Fitting a minibinder to the strands of a PPE repeat protein

The surface this binder covers is a pair of strands and their adjoining loops at the C-terminal end of a PPE repeat-containing protein from Alcanivorax. The 86-residue binder lays its second strand along the target's last one, while a binder loop runs along the neighboring strand. All structures and binding effects here are predictions from modelled interfaces, not measurements.

Target sequence: MLITALQGHAGDLSLFNEISLENSADISQTGSDLSAYVSQTGGNTATVDQNGHQHQSRLIQNGHGNQADILQYGTAQQADITQLGWENLAIVAQYGTGNIVTIDQNGISNTAIVEQLGEYNFAAIAQYGIGNHAEVSQHGTTNTVSVSQYGAGMYVSIQQWD

Starting binder: MKKYTYEIYIKFKDKETGKINEIHAYSHYEGEEEDLPKPKPEEGENLDDVLKEVLGDEVKLPDEYDEDKYELLEFELEVEEIEEEE

Co-folded model of the target and the binder:
């Protein structure tokens, strides 16, 4: 059975490259001009929930037990997540307009959590290693941060507001 | 060589925009005690240098922030040596 993201079929539907039966993806789209691309290899779990207009999600999972949850509400939210390895967790919640998040996880049991509330906030998280944890919370306008963790058992929590 | 954990809490404000940044981090270090981050930044130190000394390249802020425009509100560093189990 071919699974496509046809809910809220609001005029911007693209071909999916390949659906793996070893993976689980739940995509919900309500509104218009929504784009969700999910590519899963191995045995991974994805949830993408887009509500509003002009949201873009791109998720690539390669490995086993990786989990990604993307929630986008409002207008023009952009999320790019790449998980390579085992048991990596990415959680993204974007509310408002034009917020951008990029998460790149390569390793084992890395956790990235991003919450953006407002307009044109930017967060980037790169984790390479084992058991690293990063949390970013941005409230307001044009808050910007990048996190890079190379190692094991590193932890950072960042809150930005205006 | 000795092993340490350190826990860092930093809060600072952009004087022009009023934006507040709060960073809580912990990490591990193995090496010489004299190479540990300072327990307190000195008055007048550049905030980017303080952040780099304490966090390395782990956290980066945008280049448009001028270090002379930041106000350090809170800085706490706790360092604990990890003792090997007998």

Below, residues numbered above 100 belong to the target, and all others to the binder. Each step mutates the baseline, the best design so far, and is compared with it.

Real talk, is K19F+H24L bad news for predicted binding?

Result: Yes, it suffers badly. On the binder's strand, K19 forms a salt bridge with D162 and a hydrogen bond to the T141 backbone, while H24 pairs backbones with S157 and rests on Y155. Phenylalanine can supply neither of lysine's polar links, a plausible cause, though H24L may contribute. The variant has no reliable placement on the target.

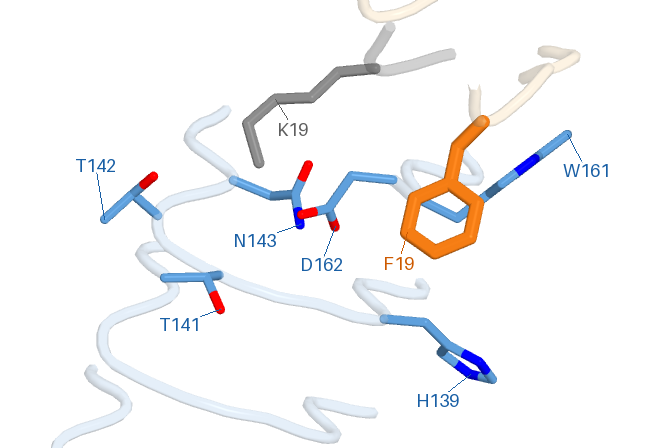
K19F overlaid on the baseline pose near T141 and D162, with the old side chain gray, the new one orange and target residues blue. Throughout, dashed lines are the polar contacts of just the one model drawn; the description keeps to bonds found in a majority of the models.

Would you expect N21Y to loosen the binder's modelled hold?

Result: Yes, it loosens greatly. N21, on the same strand, hydrogen bonds to Q160. With tyrosine there, no convincing complex emerges, perhaps because the large ring does not fit where the small amide does.

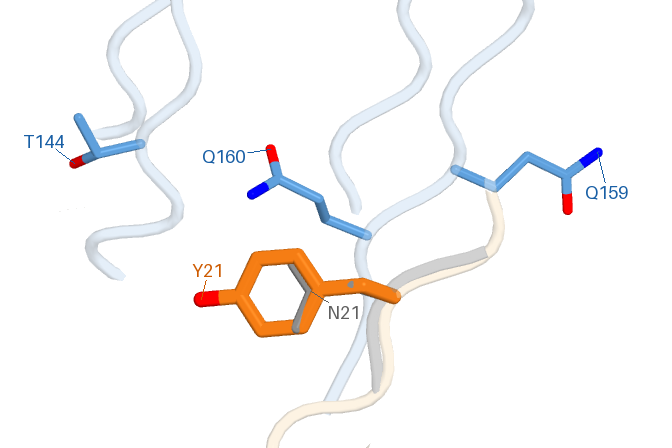
N21Y with T144, Q159 and Q160.

Suppose someone swaps in E22D+Y26F+S27A+K60R. Is that a predicted upgrade?

Result: No, a downgrade. E22 and Y26 pair backbones with Q159 and Y155, and lie against W161 and Y155 respectively. Loop residue K60 bonds to S146 through its backbone, and S27 has no steady contact. These modest substitutions leave the pose uncertain, and the old contacts single out no culprit.

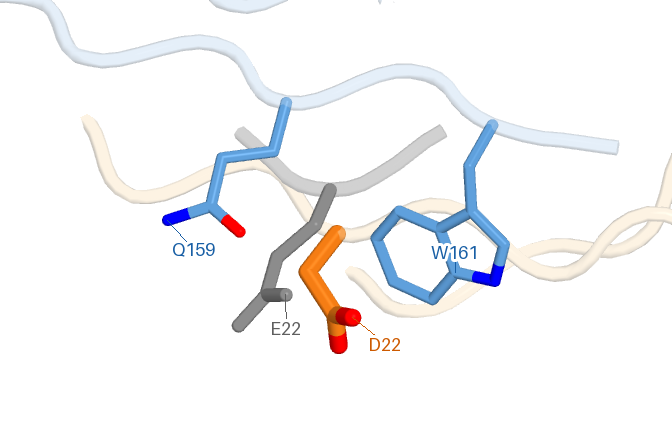
E22D overlaid on the baseline pose beside Q159 and W161.

How does N21Q+E22D+A25G stack up against the baseline on predicted binding?

Result: Far behind it, with no dependable pose. Glutamine lengthens the side chain that bonds to Q160, aspartate shortens the one against W161, and glycine removes the methyl group touching V156. Glycine also tends to destabilize strands, but any of these could be responsible.

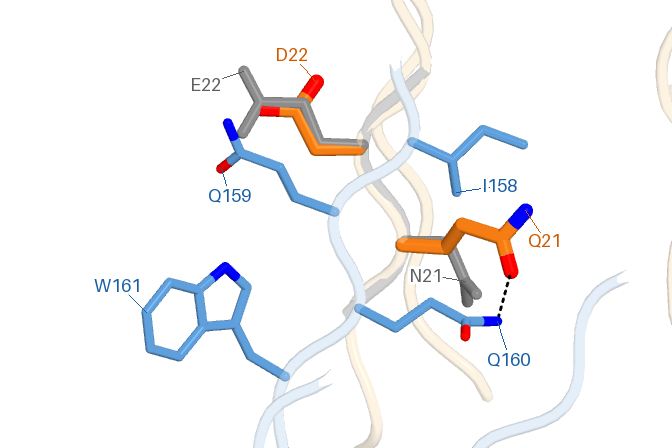
E22D and N21Q along the target stretch from I158 to W161.

If E22R+A25I+Y26E+E58Q is the only difference from the baseline, does computed binding stay the same?

Result: No, it increases, and this becomes the baseline. The binder's strand slides by two residues along the target. Its backbone bonds now join R22 to W161 instead of Q159, H24 to Q159 instead of S157, and E26 to S157 instead of Y155. I25 packs against I158, where A25 met V156, and I23 moves to Q160. K11 and I20 let go of W161, whose ring now lies against R22 and H24.

In the loop, Q58 keeps the glutamate's backbone bond to S148, hydrogen bond to Q149 and packing against Q149, M154 and V156. Isoleucine suits both a strand and a greasy neighbor like I158, which may favor the new alignment, but the credit belongs to the whole set.

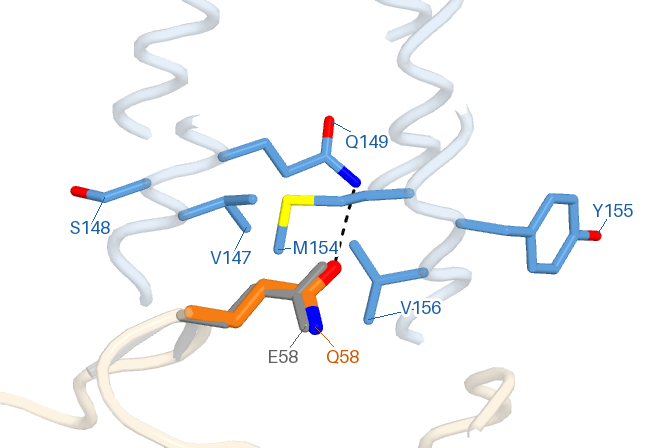
E58Q among S148, Q149, M154 and V156.

Does Q58R leave predicted binding better or worse than the baseline?

Result: Much worse, and the binder no longer settles into a trustworthy position. Glutamate and glutamine have the same reach, and both hydrogen bond to Q149. The longer, positively charged arginine probably cannot do that while fitting against M154 and V156.

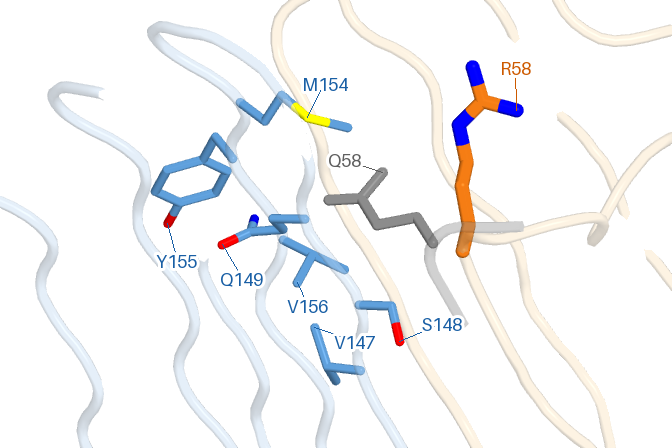
Q58R overlaid on the baseline pose near Q149, M154 and V156.

Is K19P+E26F+L61M bad news for binding in the model?

Result: Yes, very bad, with no clear docking. Proline removes the charge facing D162 and a backbone NH that a strand normally uses. E26F puts a ring where glutamate lies on Y155, and L61M alters the loop's contact with V145. Proline is a natural suspect, though it is not tested alone.

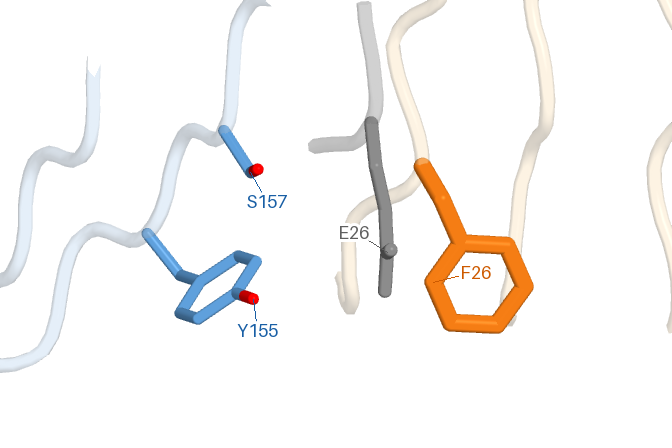
E26F overlaid on the baseline pose beside Y155 and S157.

Would you expect I23L+K60S to weaken the predicted grip?

Result: No, it tightens, and both mutations carry forward. L23 packs against Q160 as isoleucine did, and S60 keeps the backbone bond to S146, which needs no long side chain. The contacts are unchanged, so they do not explain the gain.

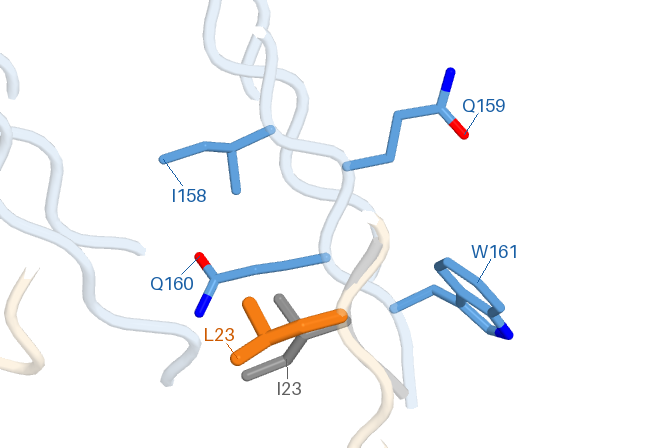
I23L beside I158, Q159, Q160 and W161.

Say we swap in K19N+R22M+L61N. Is that an upgrade for modelled binding?

Result: No, a steep downgrade, and the pose is unresolved. K19 by now hydrogen bonds to T142 as well as reaching T141 and D162, and asparagine is probably too short to do the same, besides being uncharged. R22M changes the side chain on W161, and L61N puts a polar group by hydrophobic V145. Their separate costs are unknown.

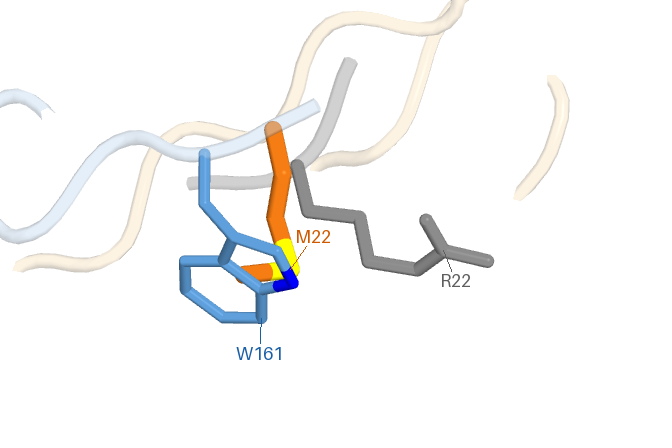
R22M overlaid on the baseline pose next to W161.

Where does K19R+L23V+I25F+Q58M stand against the baseline on computed binding?

Result: Well behind, without a credible complex. Arginine keeps the charge at 19 but changes its shape, valine shortens the contact with Q160, and phenylalanine adds bulk against I158. Methionine lacks the amide that Q58 offers Q149. Keeping a positive charge by D162 is not enough to carry this combination.

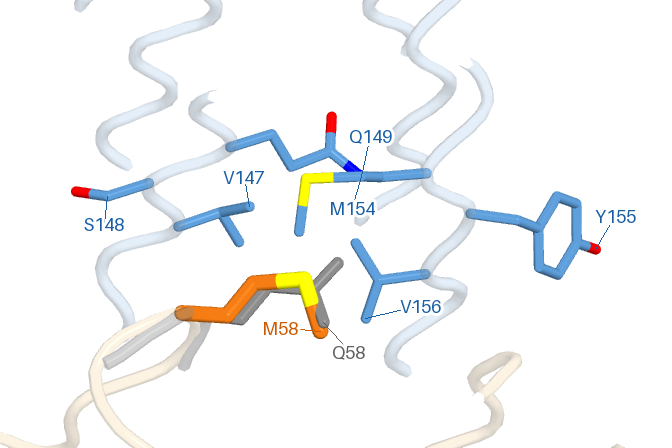
Q58M with S148, Q149, M154 and V156.

With H24V+Q58Y as the only difference, does predicted binding remain the same?

Result: No, it drops sharply. V24 preserves the backbone bond to Q159 and the packing on W161, which binder Y9 now also touches. Y58 keeps its backbone bond to S148 and leans on that residue, but loses Q149, M154 and V156. That loss points toward position 58, although H24V cannot be cleared.

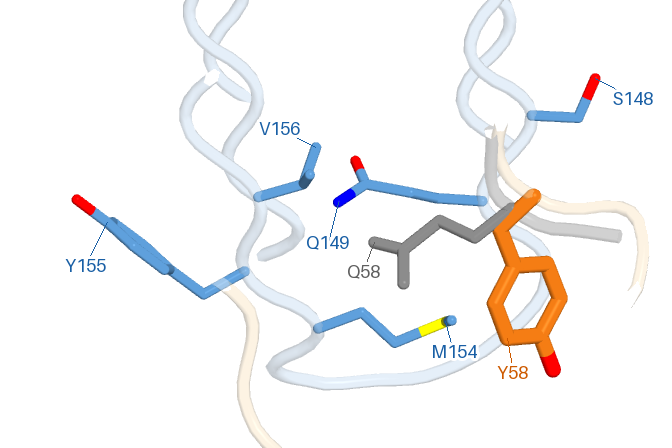
Q58Y near S148, Q149, M154 and V156.

Tell me, is predicted binding better or worse with I20Q+R22V+E26F+S27K?

Result: Far worse, and the binder's placement is in doubt. I20 only grazes D162, but R22 packs on W161, E26 packs on Y155, and S27 hydrogen bonds to the Y155 backbone. Valine offers W161 less surface, phenylalanine may crowd Y155, and lysine lacks serine's short hydroxyl. Any of these might matter.

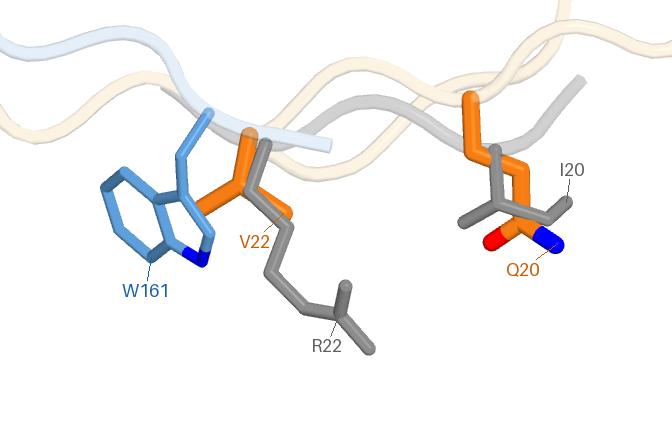
R22V and I20Q overlaid on the baseline pose near W161.

Real talk, does H28Y spell trouble for computed binding?

Result: No, it is neutral news, and the baseline keeps H28. Histidine and tyrosine both pack against Y155, so this strand position seems to accept either ring.

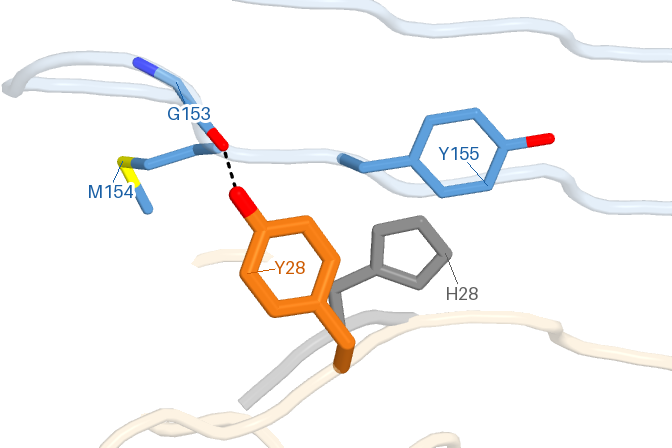
H28Y beside G153, M154 and Y155.

Would you expect K19H to loosen the hold in the model?

Result: Yes, considerably. H19 still touches and hydrogen bonds to D162, but the salt bridge and the bonds to T141 and T142 disappear. Histidine is shorter and mostly uncharged, so this lone mutation suggests that lysine's reach and charge matter here.

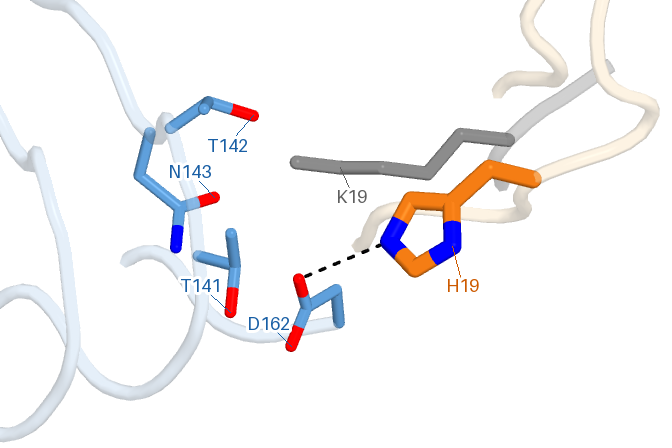
K19H with T141, T142, N143 and D162.

Suppose S27M+L61Q+P62A goes in. Is predicted binding upgraded?

Result: No, it is heavily downgraded, with no firm pose. Methionine removes the hydroxyl by the Y155 backbone, and glutamine makes the V145 contact polar. P62 nestles against F122, T144, V145 and S146, and alanine would probably cover less of that patch and leave the loop floppier. The blame cannot be divided.

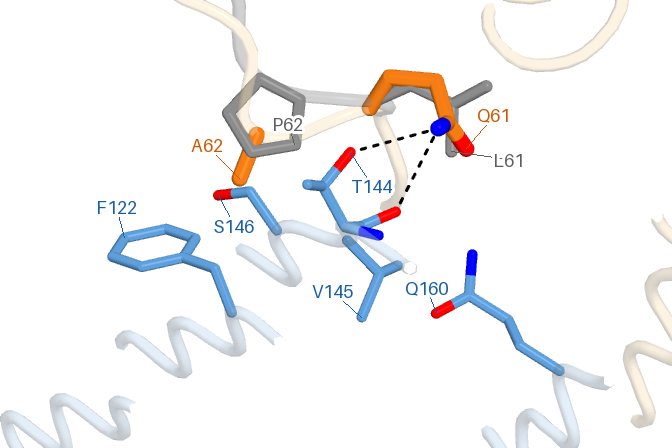
P62A and L61Q overlaid on the baseline pose near F122, T144, V145 and S146.

How does N21S compare with the baseline on modelled binding?

Result: It comes out ahead and is kept. Since the strand slid, N21 only brushes N143, W161 and D162, and serine does the same. A smaller side chain may sit more easily here, but no new contact accounts for the improvement.

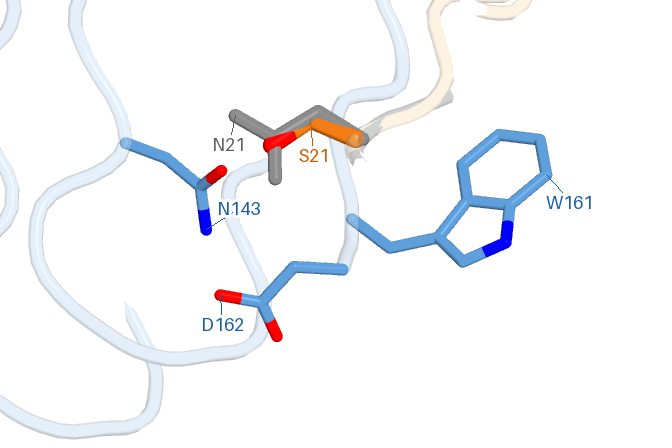
N21S near N143, W161 and D162.

If only R22H+D68G+K69R changes, does predicted binding stay put?

Result: No, it increases, and all three mutations are kept. H22 retains the backbone bond and packing with W161 and adds a further hydrogen bond to it, while L61 loses its contact with V145. Loop positions 68 and 69 have no steady target contact before or after. Histidine is the likeliest contributor, though the loop mutations could act indirectly.

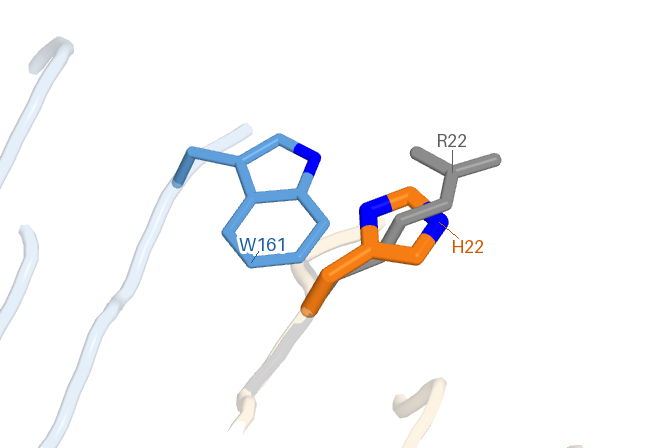
R22H against W161.

That variant is the best overall, and is predicted to bind far better than the start, with a confidently modelled interface. It carries N21S+E22H+I23L+A25I+Y26E+E58Q+K60S+D68G+K69R.

Final binder: MKKYTYEIYIKFKDKETGKISHLHIESHYEGEEEDLPKPKPEEGENLDDVLKEVLGDQVSLPDEYDEGRYELLEFELEVEEIEEEE

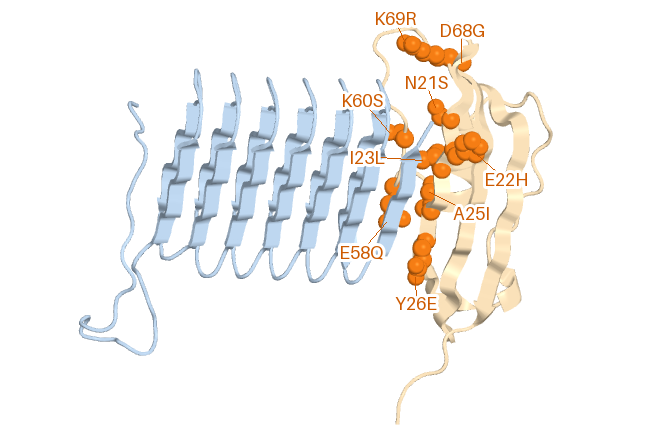
The final complex, with the target pale blue, the binder pale orange and side chains that differ from the start as orange spheres.

So what does this target want? The predictions favor a binder strand whose positions 22, 24, 26 and 28 pair backbones with W161, Q159, S157 and Y155. The best design sets histidines at 22 and 24 against W161, aliphatic side chains at 23 and 25 against Q160 and I158, and glutamate at 26 against Y155. Histidine or tyrosine serves at 28, and small serines suit 21 and 27. At 19, the predictions favor lysine, reaching D162 and the T141 to N143 loop.

In the binder's loop, they favor a glutamine-sized polar residue at 58 for Q149, with V59 against I158, the S60 backbone bonded to S146, L61 against T144 and P62 against F122 and V145.

The clearest things to avoid are histidine at 19, arginine at 58 and, at least in the starting alignment, tyrosine at 21. Other replacements for K19, Q58 or L61, and phenylalanine at 26, fare poorly only as parts of combinations, so the case against them is less certain.